The starting design is a nanobody that lies against bacterial ribosomal protein bL9, holding on mainly through its CDR2 and CDR3 loops. Every structure and outcome here comes from a prediction model, not a measurement, and real binding may differ.

The target: MKVILIEDVKGLGKAGNRVDVKDGYAHNYLLPKKIAIHATAGNVKKLEQAKQKELFEAEKTKKEAETLKVRLEGLSVTIPMLTQEEDKEKLYGSVSVNDLVNSLKEEGIIIEKSAVILEQPLKALGIYEVIVRLHPEVQAKVKVWIVQK

The starting nanobody: QVKLEESGGGLVQAGGSLRLSCAASERTLSKKPMAWFRQAPGAEREFVAVINSDGDNTYYADSVKGRFTISRDNAKVTVYLQMNNLKREDTAVYFCAVGKFPVMLVNSGLFKYWGQGTQVTVSS

The predicted pose of the binder on its target:
């Protein structure tokens, strides 16, 4: 018999899949446990409508993230830092994720620390592009100017 | 369905205090930034305060700095706004909102779920 899975079943399929199973397996396990529903014409149509709505909302969210990306990439963040006596290009300390978050806050931007992709702290004066993850498929390159105090 | 419910509004004398609460229906919202906005009659909805998911990074509109404090309790999935030294210009409907993204600009377009609002009226 044909059923629609409402949760992932190992060896059978993912949630939302239509699968053909032995009648006993459906009647004695999948349907009573509410792991699946009958693949009726009505249930199939509901599934397709839910999938289309989900795709539409996902695309809308991604486009909103792309708009936010454009706004962030139009910003420049300036961080004044003390430099070493012997090497005026090198910082006494470094610029961390926390420093970046605080500098963005002064621009009216609150950001989750986990959204900032900085593999190592910045240790020298210069212009950097810091990656900010807005969405699984959308990242922004925020221009950061580390300048001498 | 995601639902935000504000409470704690009311009538208060100038110089007084109120504490607003906003409870969220979905536990996953404890992992999102949250904010307060307000709208006075005939005005645009304006930003008041925002707090990150961890509760350790906050930002305030200049008009409320030093008087208002945003906080959150993630176990209760609730955000608060402590309003002290209230002024007549603080009279508005206050809305809580949940951020769409891990990055918030201080405009309403980046907020997804909104409450119905709670009225705050400050008398002379």
């Amino acid at each position: 018999m044909k059923v629609i899975l409402i949760e992932d079943v190992k060896g059978l399929g993912k949630a939302g899949n239509r699968v053909d199973v032995k009648d006993g397996y459906a009647h004695n396990y999948l349907l009573p446990k509410k792991i699946a529903i009958h693949a009726t014409a009505g249930n199939v149509k509901k599934l397709e409508q839910a999938k289309q709505k989900e795709l539409f909302e996902a695309e809308k969210t991604k486009k909103e993230a792309e708009t936010l990306k454009v706004r962030l990439e139009g910003l420049s963040v300036t961080i004044p830092m003390l430099t070493q006596e012997e090497d005026k290009e090198k910082l006494y300390g470094s610029v961390s994720v926390n420093d970046l978050v605080n500098s963005l806050k002064e621009e009216g931007i609150i950001i989750e620390k986990s959204a900032v992709i900085l593999e190592q702290p910045l240790k020298a004066l210069g212009i950097y592009e810091v990656i900010v993850r807005l969405h699984p498929e959308v990242q922004a390159k925020v221009k950061v100017w580390i300048v001498q105090k | 369905q995601v639902k935000l419910e504000e409470s704690g509004g009311g009538l208060v004398q100038a110089g007084g205090s109120l504490r607003l609460s906003c409870a969220a229906s979905e536990r996953t919202l404890s992992k999102k930034p949250m904010a307060w906005f307000r709208q006075a009659p005939g005005a645009e909805r304006e930003f008041v305060a925002v707090i990150n998911s961890d509760g350790d990074n906050t930002y305030y509109a200049d008009s409320v700095k030093g008087r208002f404090t945003i906080s959150r309790d993630n176990a209760k999935v609730t955000v608060y706004l402590q309003m002290n030294n209230l002024k007549r210009e603080d009279t508005a409907v206050y809305f809580c909102a949940v951020g769409k993204f891990p990055v918030m600009l201080v405009n309403s377009g980046l907020f997804k779920y909104w409450g119905q609002g709670t009225q705050v009226t400050v008398s002379s």

Numbering runs sequentially along each chain, and edits are always to the binder. CDR3 runs along the target's I109 to E112, making backbone hydrogen bonds, and reaches the helix carrying E64, L68 and R71. CDR2 meets the target's K105, I110, E112 and K113.

Gain, loss or no change from P to E at position 102 with V to P at position 103? In CDR3, P102 shares a backbone hydrogen bond with the target's E112, while V103 nestles among its L68, L72, I111 and L134. A large predicted loss, with no reliable binding pose. Glutamate may repel E112, and proline may distort the loop.

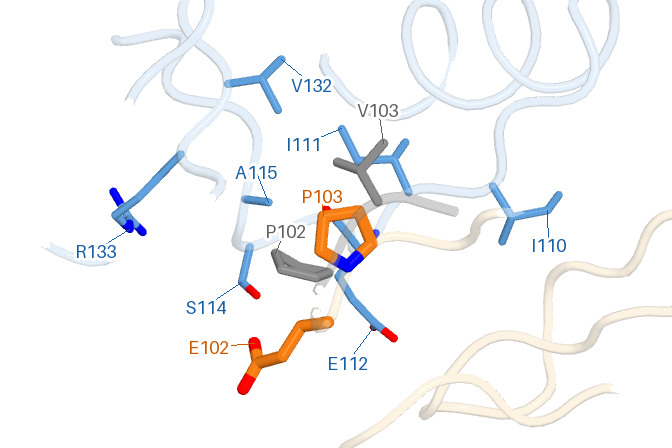
P to E at 102 and V to P at 103, overlaid on the earlier pose, with old side chains gray, new ones orange and target residues including I111, E112 and A115 blue. The close-ups each come from a single predicted structure, whose polar contacts are dashed; only those that persist from model to model count as bonds in the text.

Could L to F at position 110 strengthen binding? This CDR3 leucine only grazes the target's L68. No, predicted binding falls sharply, and the model cannot place the binder confidently. So light a contact does not explain the drop.

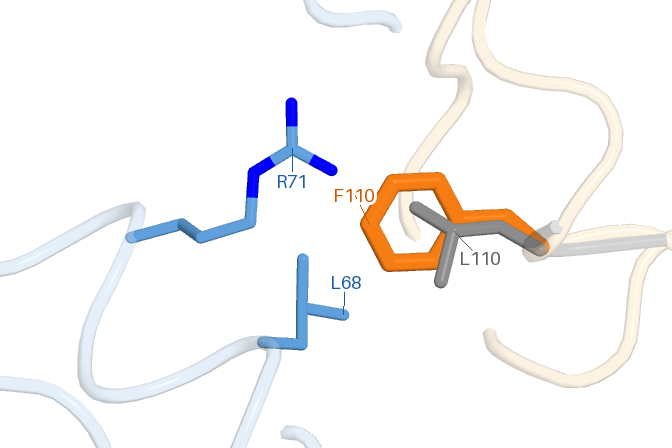
L to F at 110, overlaid on the earlier pose beside target L68 and R71.

Suppose we make M to F at position 104, where the backbone hydrogen-bonds to the target's I110. Would the binder be poorer? No, it is predicted to be better. F104 keeps that bond and also rests against I110, so the ring probably adds useful hydrophobic contact. This becomes the current lead.

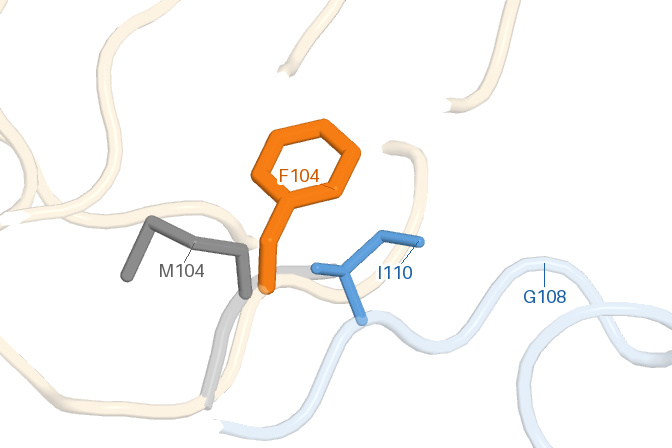
M to F at 104, with target G108 and I110.

Is a variant with P to Y at position 33 and V to H at position 103 a stronger binder? P33, in CDR1, brushes the target's E112, and V103 touches its L72, I111 and L134. No, it is predicted to be far weaker, with no dependable pose. Polar histidine may suit that greasy patch badly, though tyrosine could share the blame.

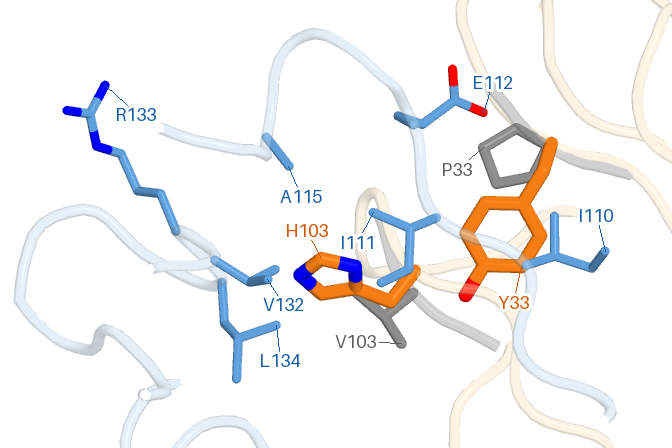
P to Y at 33 and V to H at 103, overlaid on the earlier pose near target I111, E112 and L134.

Would N to V at position 52 with L to I at position 105 be a gain or a loss? N52, in CDR2, skims the target's I110 and E112, and L105 leans on its L68, R71 and I109. A predicted gain. V52 now packs against E112, while I105 keeps L68 and R71 but gives up I109. Either branched side chain may fit more snugly, and both enter the current lead.

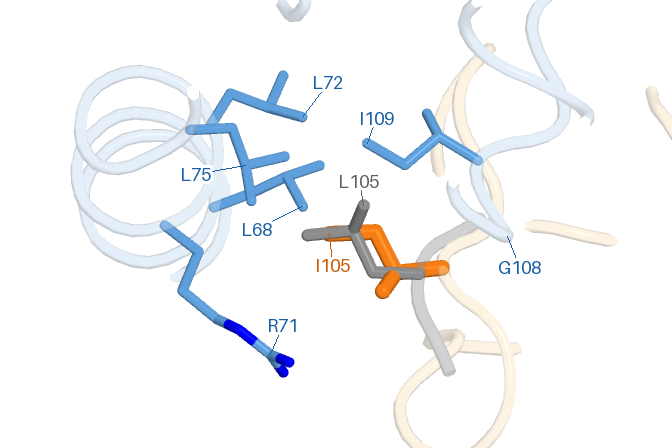
L to I at 105, with target L68, R71, L72 and I109.

Gain, loss or no change from V to N at position 52 with V to I at position 106? V52 touches the target's E112, and V106 lies against its G108, backbone bonded to backbone. A predicted loss. I106 makes the same contacts, but N52 draws back and the binder's N57 loses its hydrogen bond to the target's K105. The extra bulk at 106 seems to buy nothing, though neither edit can be singled out.

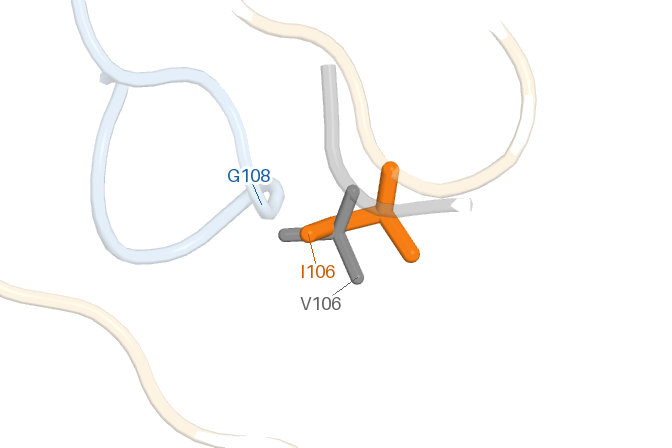
V to I at 106, with target G108.

Could P to N at position 33 with V to I at position 50 boost binding? P33 now rests on the target's E112, and V50 on its I110. No, predicted binding stays about level. N33 still meets E112, I50 hardly reaches I110, and the binder's S53 loses a backbone hydrogen bond to E112, apparently at little net cost.

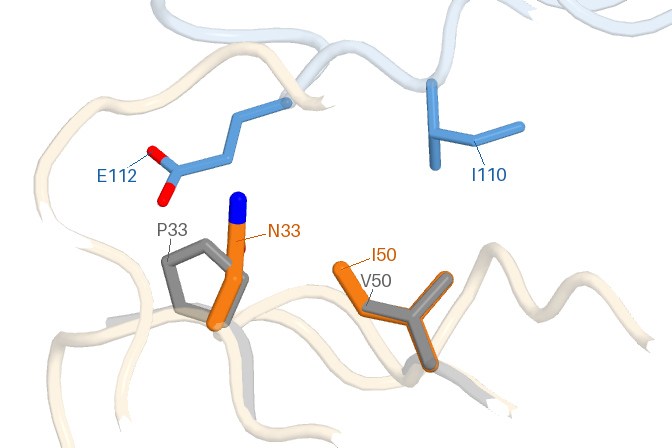
P to N at 33 and V to I at 50, with target I110 and E112.

Suppose we make Y to R at position 59 and S to P at position 108. Y59, in CDR2, covers the target's K105 and I110, and S108, in CDR3, hydrogen-bonds to its R71. Would binding suffer? Yes, the prediction is poorer. R59 bonds to the backbone of the target's G108, but the binder's V106 loses its hold there, and P108 makes no lasting contact. Proline has no hydroxyl to offer R71, which may contribute.

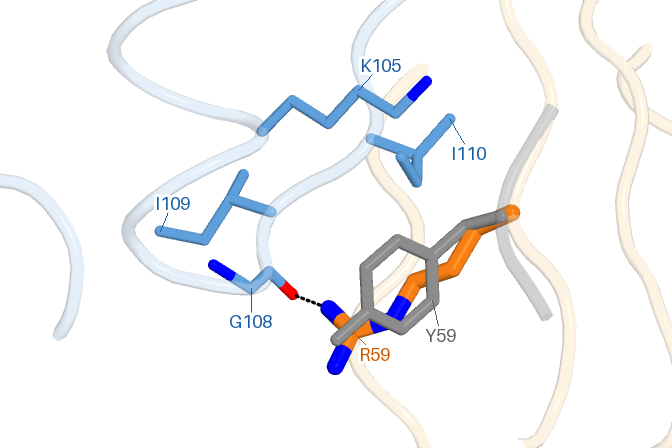
Y to R at 59, with target K105, G108, I109 and I110.

Does S to L at position 53 with P to N at position 102 make a stronger binder? Both residues hydrogen-bond to the target's E112, and P102 also contacts its A115 and L134. No, the variant is expected to be much weaker, and no convincing pose emerges. Leucine lacks serine's hydroxyl and asparagine lacks proline's rigid ring, so either could loosen the grip on E112.

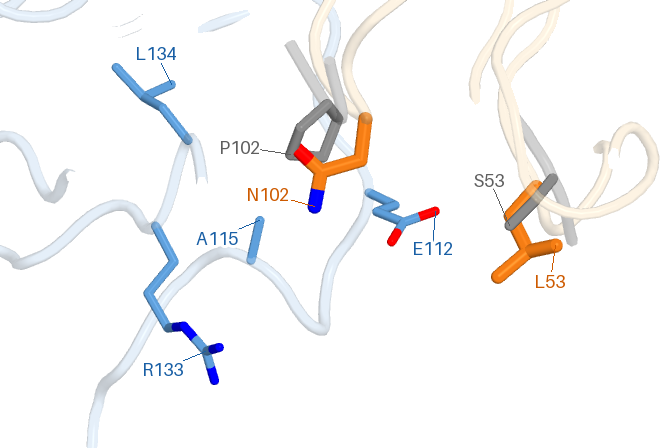
S to L at 53 and P to N at 102, with target E112, A115 and L134.

Would F to Y at position 101 with I to P at position 105 be a gain or a loss? F101 lies along the target's T61, E64, A65 and L68, and I105 against its L68 and R71. A large predicted loss. Y101 keeps T61 but otherwise shifts to the target's L134, H135 and P136, while P105 retains only L68. The added hydroxyl may displace the ring, or proline may bend CDR3 off the helix.

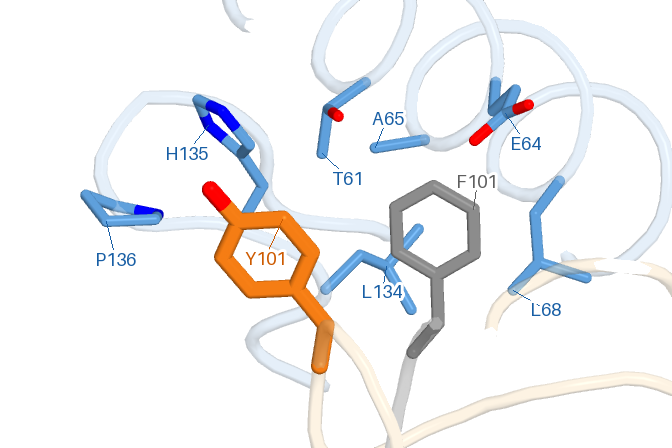
F to Y at 101, with target T61, E64, A65, L68 and L134 to P136.

Gain, loss or no change from P to D at position 33 with Y to V at position 59? P33 touches the target's E112, and Y59 its K105 and I110. A steep predicted loss, leaving the pose uncertain. Aspartate may be repelled by E112, and valine may be too short to replace tyrosine.

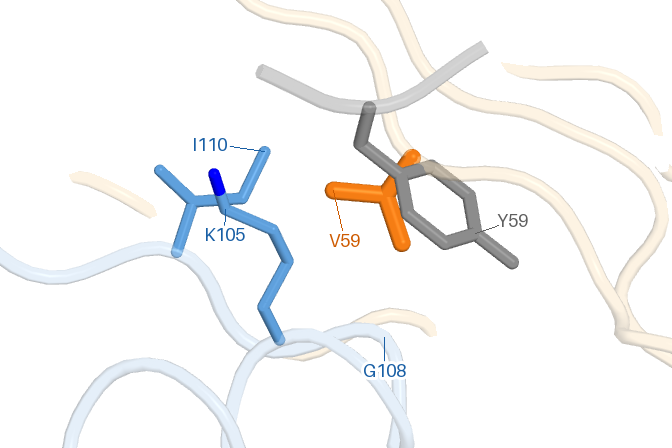
Y to V at 59, with target K105, G108 and I110.

Could K to F at position 32 with Y to H at position 59 improve binding? K32, in CDR1, just reaches the target's E112, while Y59 spans its K105 and I110. No, binding is expected to stay much the same. F32 remains peripheral, and H59 lets go of K105 but keeps I110, which may be the more useful contact.

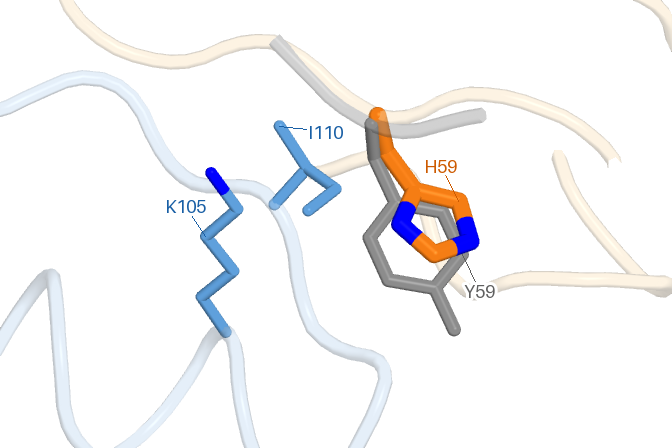
Y to H at 59, with target K105 and I110.

Suppose we make Y to I at position 59 and L to F at position 110. Y59 sits on the target's K105 and I110, and the binder's L110 now meets the target's E64. Would the binder be poorer? No, it is predicted to be better, and becomes the current lead. I59 touches the target's K105, G108, I109 and I110, while F110 spreads over its E64, T67 and L68. Broader packing probably helps. F110 fared badly in the starting design, so its effect seems to depend on the surrounding sequence.

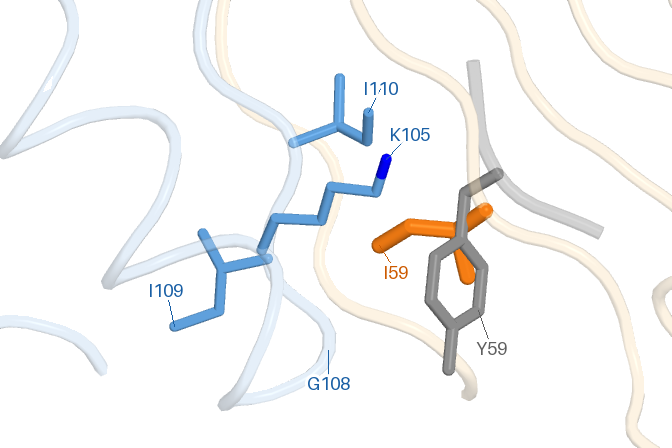
Y to I at 59, with target K105, G108, I109 and I110.

Is the variant with I to L at position 59 stronger? I59 contacts the target's K105 and G108 to I110. No, the two are predicted to be roughly equivalent. L59 keeps only G108 and I110, but the binder's N57 regains a hydrogen bond to K105, perhaps compensating.

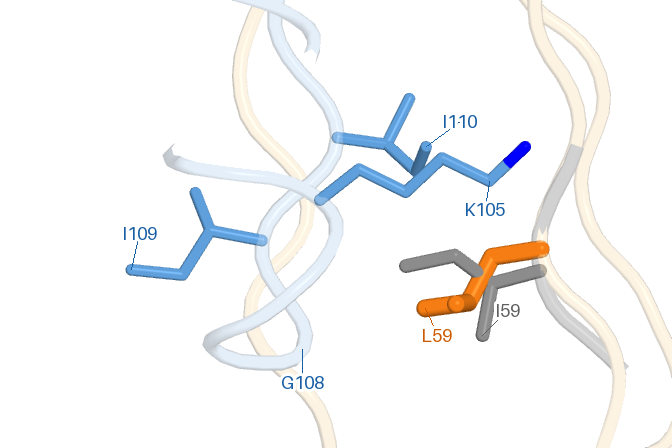
I to L at 59, with target K105, G108, I109 and I110.

Would K to R at position 31 with N to S at position 57 be a gain or a loss? K31 grazes the target's E112, and N57 rests on its I110. Neither, by prediction. R31 and S57 make the same contacts, as seems reasonable for edits that preserve charge and polarity.

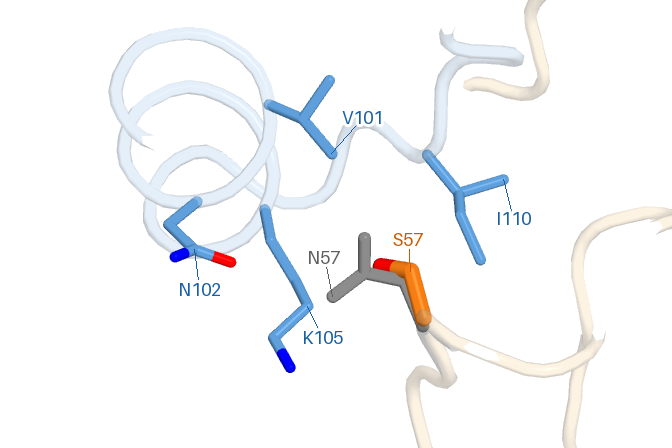
N to S at 57, with target K105 and I110.

Gain, loss or no change from P to L at position 33 with V to N at position 52? P33 touches the target's E112, and V52 its I110 and E112. A predicted gain, and both edits are kept. L33 stays on E112, N52 only skims the target, and the binder's I105 picks up the target's L72. These contacts do not clearly explain the improvement, but valine at 52 appears dispensable.

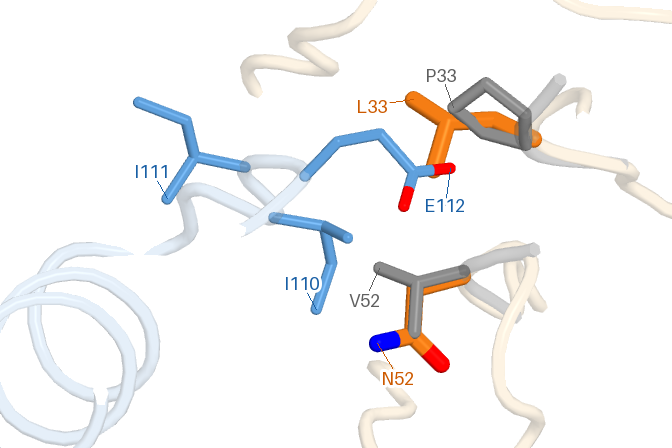
P to L at 33 and V to N at 52, with target I110, I111 and E112.

That variant is the best overall, predicted to bind far better than the start through a confidently modelled interface. It carries L33, I59, F104, I105 and F110, with position 52 back to its original asparagine.

The final nanobody: QVKLEESGGGLVQAGGSLRLSCAASERTLSKKLMAWFRQAPGAEREFVAVINSDGDNTIYADSVKGRFTISRDNAKVTVYLQMNNLKREDTAVYFCAVGKFPVFIVNSGFFKYWGQGTQVTVSS

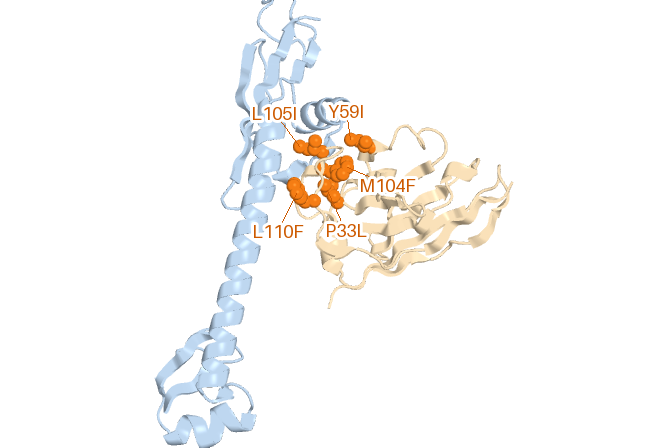
The final complex, with the target pale blue, the binder pale orange and side chains that differ from the start as orange spheres.

The predictions favor a CDR3 that pairs its backbone with the target's G108, I110 and E112 at binder positions 106, 104 and 102, and covers the surrounding surface with hydrophobic side chains. That means proline at 102 and valine at 103 by the target's L134, phenylalanine at 104 on its I110, and F101, I105 and, in this setting, F110 along the helix around its L68. Isoleucine or leucine suits binder position 59, and leucine suits 33.

Polar partners complete the modelled interface: the binder's S53 with the target's E112, D54 and D56 with its K113, K100 with its E64, and S108 with its R71. The predictions argue against acidic residues near the target's E112, replacements for the binder's P102 or V103, and new prolines in CDR3. Those warnings all come from paired edits, so the blame on any single position remains uncertain.